# Swapping side chains in a minibinder against janus-A

The starting design was a 75-residue minibinder that laid two helices against sex-regulated protein janus-A, from Neoptera.

Target sequence: MFIKRILNNSFRNLSNLIKMSIDARLDAVPLVEIDSGIFKYVLIKVYGKEDSDGKESQKSIVRGFLRAEWHADIYEEVSTSIRALGLDCECLGGGRIEHKKNEKRIKVYGYSQGYGKADHEEAKKILLTKYRNYEIECSDEGY

Starting design: DENLETRTEAEKNYMAYLEEMIASLKAYLAQDDISPKERKQAKKLLKQSQKDLANVVKTHKKRMKKLAAKAAAKS

The two are predicted to dock like this:
């Protein structure tokens, strides 16, 4: 019903389908994927291509994995998968996360030598979307 | 693993959306009164959407196998 209304109501109907495809691809990228323990993390801005009105959909995501030796390992892996969805992205900086899963505690701190320090308060807001009942602490110190 | 579960849920939603998009594009292309330019653009988007669906189905199948293997190892 909703899809038929879109198809029938506008000569810009194809443009709406293109916009919906971009938004769905963006929604398919999870906001948070991190391990437990202590690991490097990156903050990544993800955005779609410009639509016909010049507007650009975007969101920031948090990624961090125990298996990553460098911040670049995380960003290269994640950016490859994002670009495969037809989206673009950029690294907004990095740091380190301590995730104490059993205590429901997260600490976000440090920086990436290559990408700089991420906005840890922004990372905290994003982490809270998945870890709602957690105590999350930000620190500008450490690495 | 919670990251695998997050990814499989996102993939499920994306696959469902792509299936609806493909159906909508086929219905759009069945119309007689769209311009040749609109028809060409819609065919291109349909091809891309079908390719994207095939790719995400492959990815989802691999991830579901990992989830099943992890569940079996715990039981």
């Amino acid at each position: 019903m909703f899809i038929k209304r879109i198809l029938n109501n506008s000569f810009r109907n194809l443009s709406n389908l293109i916009k919906m495809s971009i938004d769905a691809r963006l929604d398919a990228v999870p906001l948070v994927e991190i391990d437990s323990g202590i690991f490097k993390y990156v903050l990544i801005k993800v955005y779609g291509k410009e639509d016909s009105d010049g507007k650009e959909s975007q969101k920031s995501i948090v990624r961090g994995f125990l298996r990553a030796e460098w911040h670049a390992d995380i960003y290269e892996e994640v950016s490859t998968s994002i670009r495969a969805l037809g989206l673009d992205c950029e690294c907004l900086g990095g740091g380190r996360i301590e995730h104490k899963k059993n205590e429901k505690r997260i600490k976000v701190y440090g920086y990436s030598q290559g990408y700089g320090k991420a906005d840890h308060e922004e990372a905290k807001k994003i982490l809270l979307t998945k870890y709602r009942n957690y105590e999350i602490e930000c620190s500008d110190e450490g690495y | 693993d919670e990251n695998l579960e997050t990814r499989t849920e996102a993939e499920k939603n994306y696959m469902a959306y792509l299936e609806e998009m493909i159906a909508s594009l086929k219905a759009y292309l069945a119309q007689d009164d769209i311009s040749p330019k609109e028809r060409k653009q819609a065919k291109k988007l349909l091809k891309q959407s079908q390719k994207d669906l095939a790719n995400v189905v492959k990815t989802h199948k691999k991830r579901m196998k990992k989830l099943a293997a992890k569940a079996a190892a715990k039981s």

Helix 1 made most of the contacts. Near its start, binder Glu2, Asn3, Thr6 and Arg7 formed salt bridges and hydrogen bonds with a patch including target Glu33, Lys101 and Lys130. Further along, binder Tyr14, Tyr17, Met21, Leu25 and Tyr28 followed a largely hydrophobic helical surface running from target Ala28 back to Leu14. Helix 2 flanked that surface, meeting target Leu14, Ile18 and Arg25.

All structures here were modeled, so every effect on binding is a prediction and not a measurement. Each mutant was made from, and compared with, the current lead, initially the starting design.

## Y28F

Y28F was predicted to be harmless. Binder residue 28, in helix 1, rested against target Leu14 as either tyrosine or phenylalanine, suggesting that the hydroxyl contributed little. The starting design remained the lead.

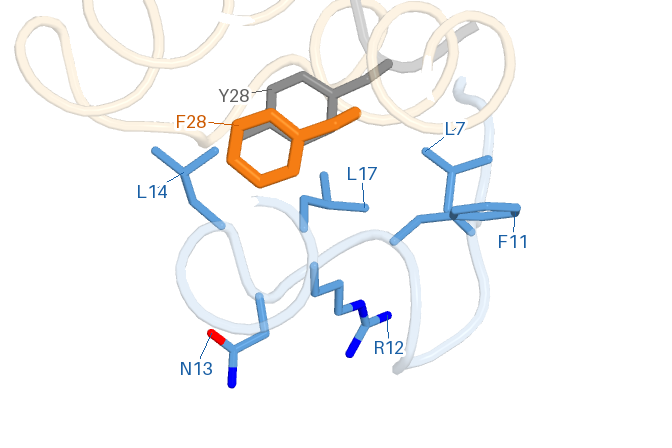
Y28F, with the old side chain in gray, the new one in orange and target residues, including Arg12, Leu14 and Leu17, in blue. Each close-up shows one of several predicted models, with close polar atoms joined by dashes; the text counts only contacts that most of the models share.

## T6V and Y28R

Together, T6V and Y28R made binding far less likely, by the model. The mutant could not be placed reliably, so its contacts were unknown. Valine lacks the hydroxyl with which binder Thr6 could hydrogen-bond to target Lys130, and arginine would bring a charge beside target Leu14. Either swap could have been responsible.

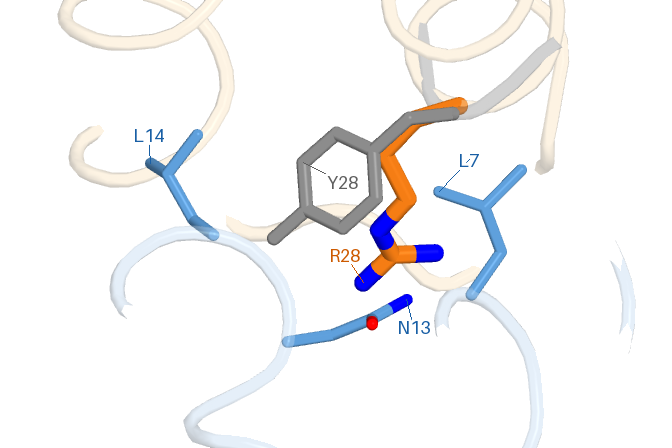
Y28R, overlaid on the lead's pose, near target Leu7, Asn13 and Leu14.

## L25Q

L25Q was predicted to be very harmful. Binder Leu25, in helix 1, had leaned on target Leu17, and the mutant found no convincing placement. A polar amide probably fitted poorly against that hydrocarbon surface.

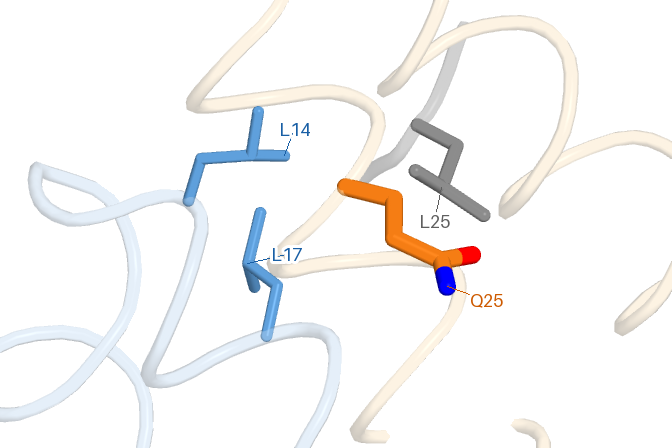
L25Q beside target Leu14 and Leu17.

## E20I

By the model, E20I was more likely to bind, and it became the current lead. Binder residue 20, in helix 1, touched target Ile3 both before and after. Isoleucine presumably suited this nonpolar neighbor better than a carboxylate, which is costly to shield from water.

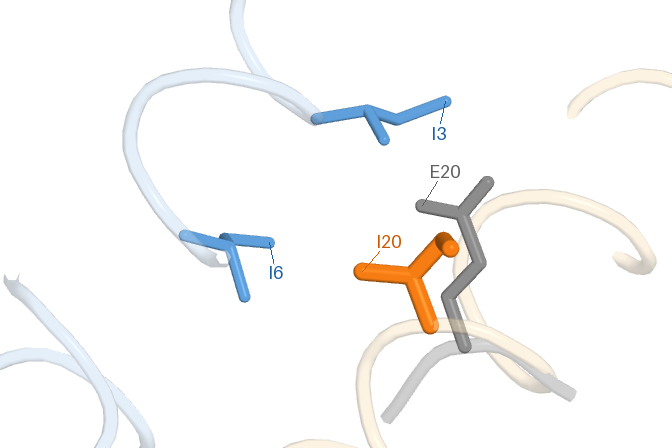
E20I with target Ile3 and Ile6.

## R7Y

R7Y left predicted binding about the same and was not kept. Binder Arg7 had formed a salt bridge with target Glu33, while sitting near the like charge of target Arg63. Tyrosine made no lasting contact, and binder Glu2 lost contacts with target Lys130 and Tyr131. New contacts from binder Thr8 to target Ser81, and binder Glu9 to target Glu33, may have compensated.

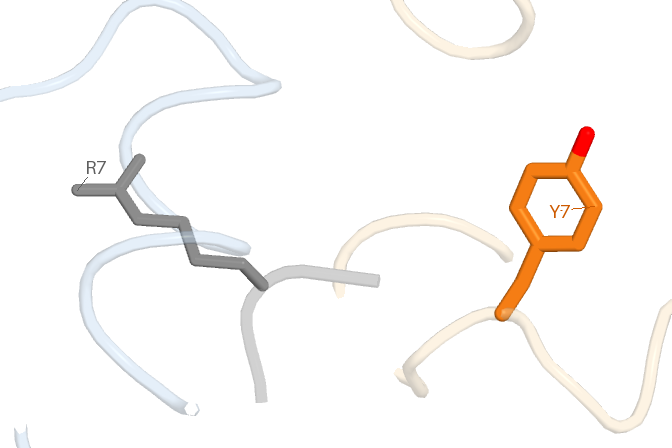
R7Y, with the old binder overlaid on the new pose and no target residue close enough to draw.

## E2D and A42W

The mutant carrying E2D and A42W was far less likely to bind, by the model, and had no dependable pose. Binder Glu2 had reached target Lys101, Lys130 and Tyr131, which a shorter aspartate might miss. Binder Ala42, in helix 2, had only grazed target Leu14, but tryptophan may have been too bulky there. The two effects could not be separated.

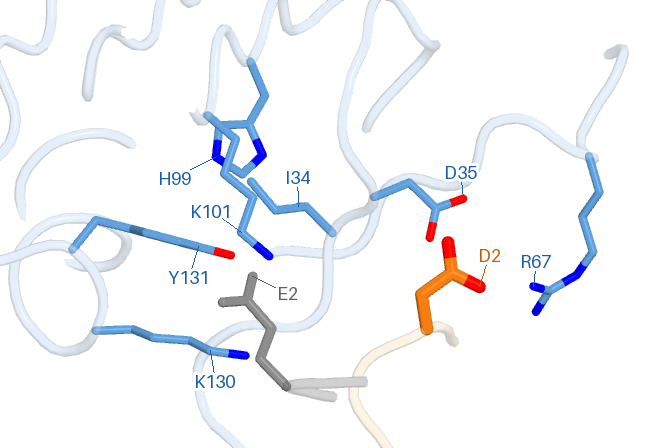
E2D, overlaid on the lead's pose, among target residues including Lys101, Lys130 and Tyr131.

## L25G

The prediction for L25G was strongly harmful. Glycine gave up the contact with target Leu17, and distant binder Glu2, Thr6 and Arg7 each lost a contact too. Glycine can destabilize helices, but since glutamine also fared badly, the simplest inference was that this position needed hydrophobic bulk.

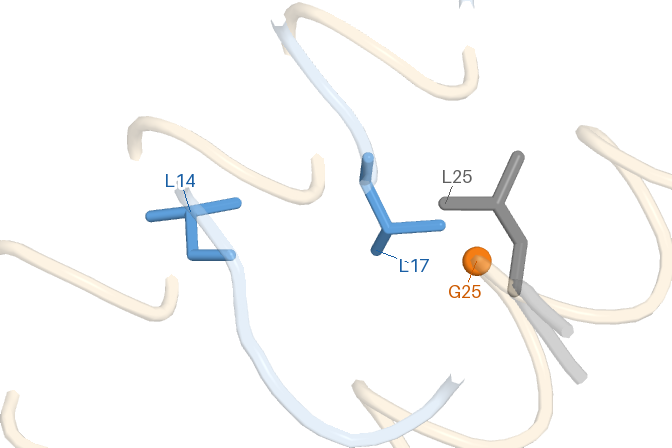
L25G next to target Leu14 and Leu17.

## I20V

I20V was harmless in the prediction, and the lead kept Ile20. Binder Val20 met target Ile6 in place of Ile3. Either branched hydrophobic side chain apparently found a suitable partner here.

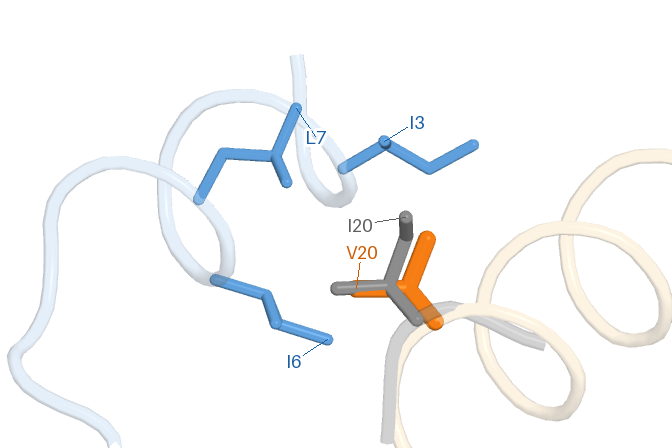
I20V with target Ile3, Ile6 and Leu7.

## L45I

The model rated L45I less likely to bind. Binder residue 45, in helix 2, still touched target Ile18, although binder Arg7 lost its packing against target Glu33. Isoleucine branches closer to the backbone and may have fitted less well, but the local contacts did not explain the decline.

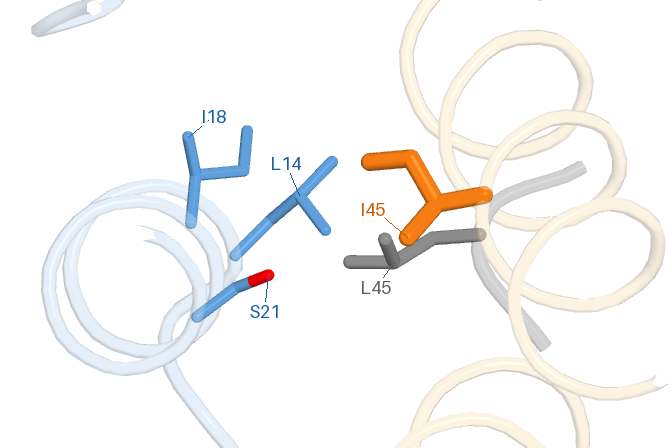
L45I near target Leu14, Ile18 and Ser21.

## M21L

M21L was predicted to be helpful and joined E20I in the current lead. Binder Leu21 sat against target Leu17, Met20 and Ser21, just as methionine had, while binder Ile20 gained a contact with target Met20. Leucine has fewer rotatable bonds, so it may have filled the site at a smaller cost in flexibility.

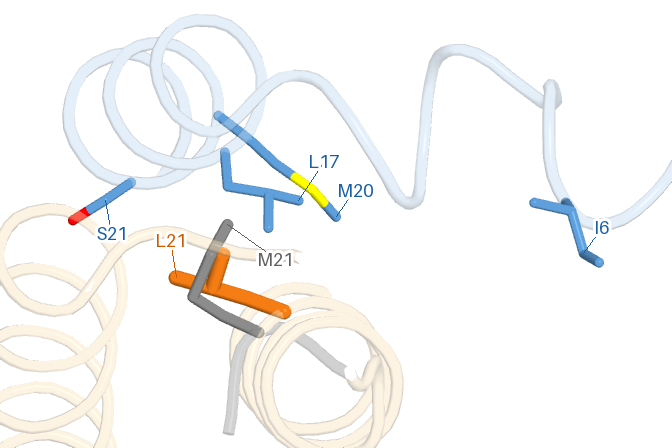
M21L with target Ile6, Leu17, Met20 and Ser21.

## N3D and L21M

Combining N3D with L21M was predicted to be very harmful, and no reliable complex emerged. Binder Asn3 had lain against target Glu33 and hydrogen-bonded to target Lys130 and the Ile34 backbone. Aspartate would lose the amide's hydrogen-bond donor and might repel Glu33. Because L21M also undid a favorable swap, the blame could not be divided.

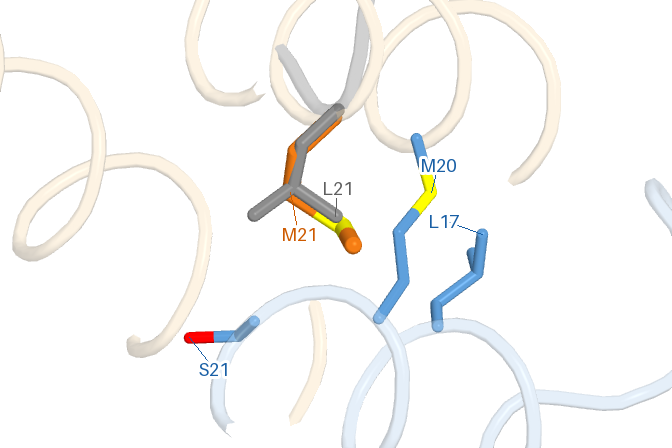
L21M, overlaid on the lead's pose, beside target Leu17, Met20 and Ser21.

## T6S and Y17F

With T6S and Y17F, the design was less likely to bind, by the model. Binder Phe17 kept tyrosine's contacts with target Met20 and Ala24. Binder Ser6, however, only brushed target Lys130, losing threonine's hydrogen bond and its contact with target Pro30. Binder Arg7 and Leu21 also lost some packing. This pointed toward T6S, though neither swap was tested alone.

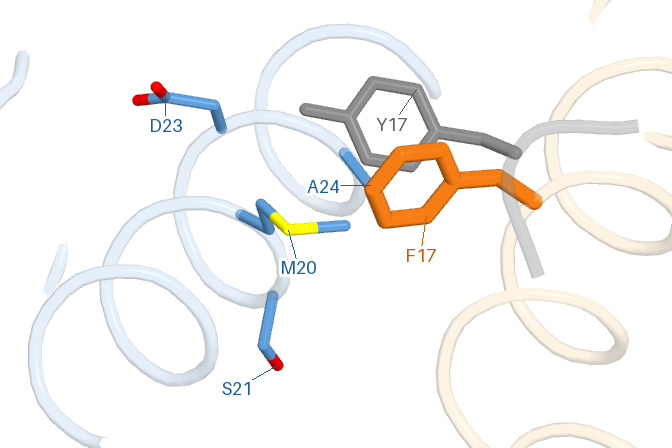
Y17F near target Met20, Ser21, Asp23 and Ala24.

## Y17N and Y28F

The pair Y17N and Y28F was predicted to be helpful, and both entered the current lead. Binder Asn17 still touched target Ala24, but neither it nor binder Ile20 now reached target Met20. Binder Phe28 kept the contacts that tyrosine had by then, with target Arg12, Leu14 and Leu17. The contacts did not explain the gain. Y28F had been neutral in the starting design, which hinted at Y17N, but the background had since changed.

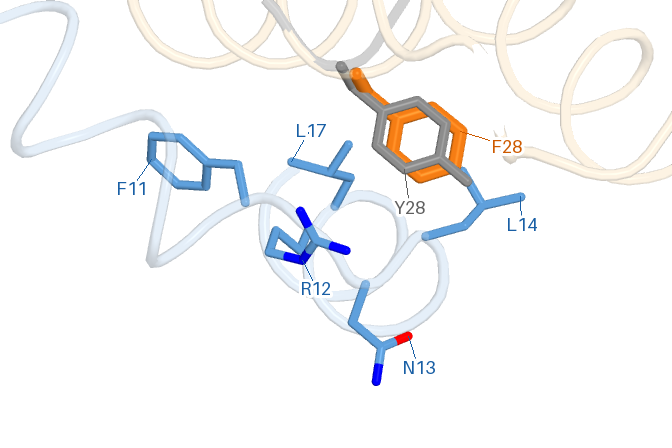
Y28F among target Phe11, Arg12, Asn13, Leu14 and Leu17.

## L45F

L45F made binding much less likely, by the model. Binder Leu45 had nestled against target Ile18 and Ser21, whereas the mutant could not be positioned with confidence. With isoleucine also disfavored, the site seemed to need leucine's shape as well as its hydrophobicity.

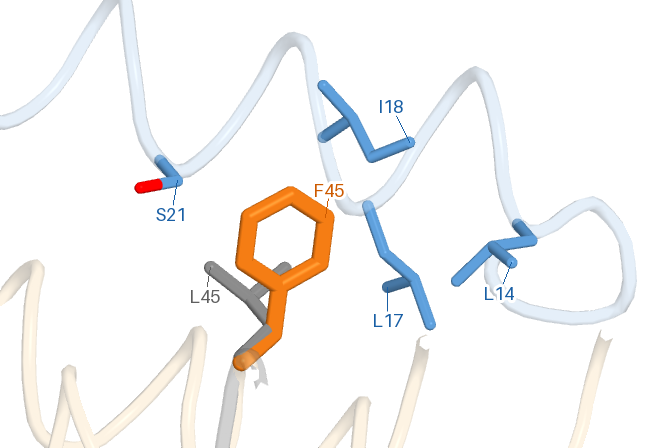
L45F, overlaid on the lead's pose, with target Leu14, Leu17, Ile18 and Ser21.

## L21M

On its own, L21M was predicted to be harmful. The side chain again met target Leu17, Met20 and Ser21 either way, so leucine's advantage probably lay in fit or rigidity. The decline was milder than when N3D accompanied it, suggesting that aspartate had added harm, albeit in an earlier lead.

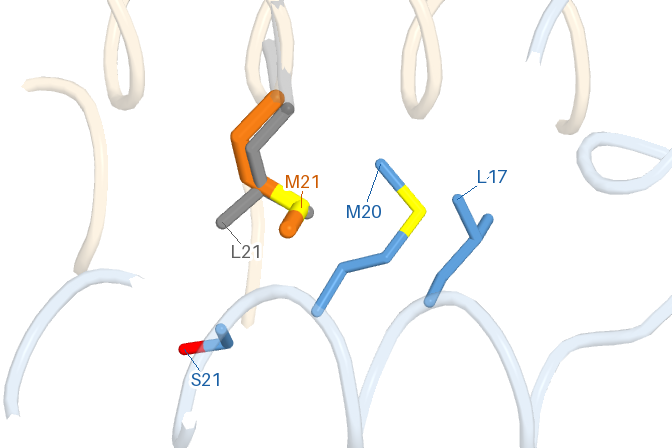
L21M against target Leu17, Met20 and Ser21.

## R7Y and Y14F

By the model, R7Y with Y14F was less likely to bind. Binder Tyr7 lost arginine's salt bridge to target Glu33, and binder Phe14 kept target Ala24, Arg25 and Leu85 but lost Ala28. The binder shifted, gaining contacts with target Ser81 and Val29 while its Glu2 and Asn3 lost hydrogen bonds. R7Y had been neutral earlier, so Y14F or the combination was the likelier cause.

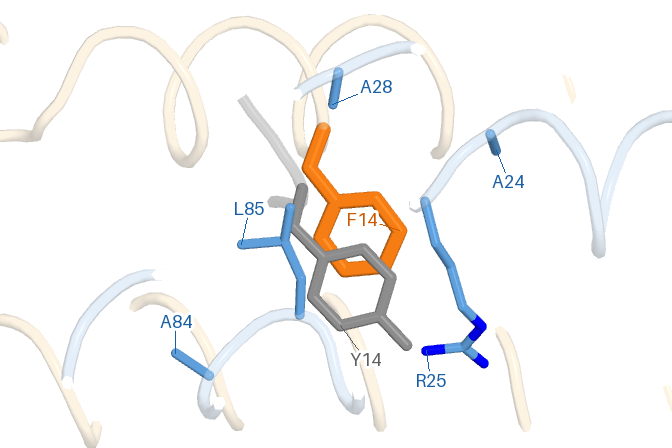
Y14F, with the old binder overlaid on the new pose, near target Ala24, Arg25, Ala28 and Leu85.

## T6D and F28Y

T6D plus F28Y was predicted to be severely harmful, leaving no trustworthy pose. Earlier leads had accommodated binder Tyr28 against target Leu14, so suspicion fell on T6D, without proof. Although aspartate might pair with target Lys130, it lacks threonine's methyl group and would set a charge against target Pro30.

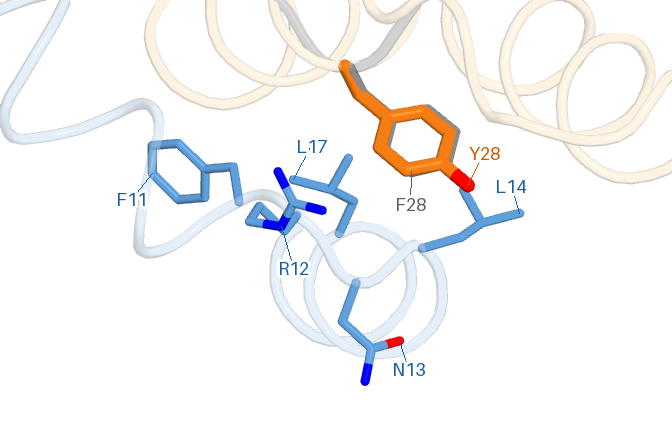
F28Y, overlaid on the lead's pose, near target Arg12, Leu14 and Leu17.

## D52T

The D52T mutant was far less likely to bind, by the model, and its placement was uncertain. Binder Asp52, in helix 2, had formed a salt bridge with target Arg25 in the starting design but scarcely reached it in the current lead. So slight a contact did not explain the loss, though longer-range attraction may have mattered.

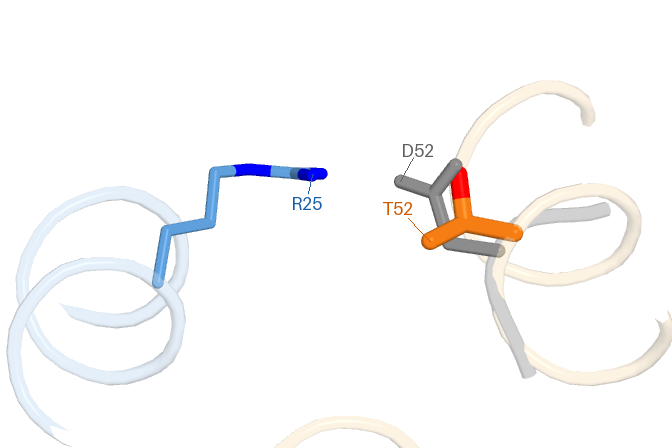
D52T, overlaid on the lead's pose, beside target Arg25.

## A27D

A27D was predicted to be harmless and was not carried forward. Binder Ala27, in helix 1, had just skimmed target Asn8. Aspartate made no consistent contact, and binder Arg7 lost its packing against target Glu33. Position 27 probably lay far enough toward the rim to leave a charge in water.

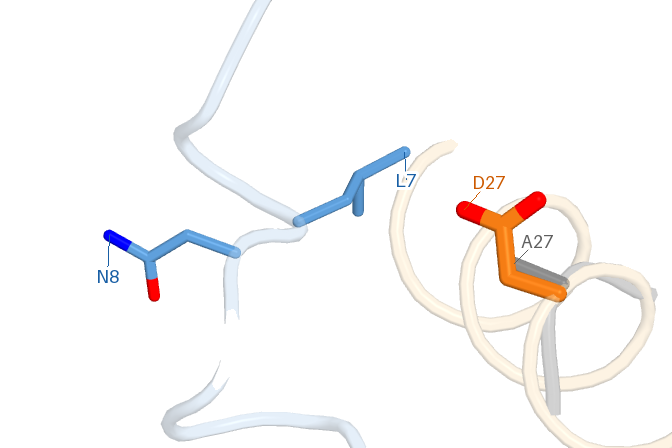
A27D near target Leu7 and Asn8.

## The final design

The best design overall carried Y17N, E20I, M21L and Y28F. By the model, it was far more likely to bind than the starting design.

Final sequence: DENLETRTEAEKNYMANLEILIASLKAFLAQDDISPKERKQAKKLLKQSQKDLANVVKTHKKRMKKLAAKAAAKS

Its interface was predicted with confidence and retained both the polar patch and the hydrophobic stretch. In addition, binder Ala10 met target Pro30, binder Ser24 met target Phe11, and the binder's loop engaged target Arg12 through a hydrogen bond from Gln31 and a salt bridge from Asp33.

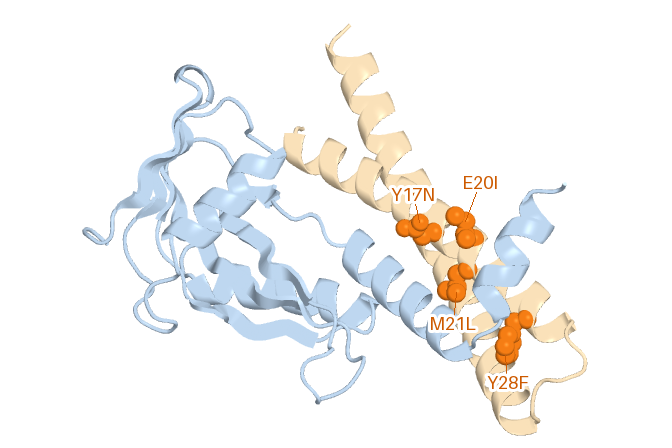
The final complex, with the target in pale blue, the binder in pale orange and the side chains that differ from the start as orange spheres.

## What this target wants from a binder

Along the target's helical surface, the predictions favored leucine at binder positions 21, 25 and 45, covering target Leu17, Ile18, Met20 and Ser21. They also favored isoleucine or valine at binder position 20 and accepted either phenylalanine or tyrosine at 28. The best design kept Tyr14 but needed no ring at 17, where asparagine served.

At the polar patch, the predictions favored keeping binder Glu2, Asn3 and Thr6, although that evidence, like the evidence for Tyr14, came only from paired swaps. They also favored keeping binder Asp52 near target Arg25. Binder positions 7 and 27 each tolerated the single swap tried.

The binder changes to avoid, by the model, were glutamine or glycine at 25, isoleucine or phenylalanine at 45, methionine at 21, glutamate at 20, threonine at 52 and, less certainly, aspartate at 3 or 6.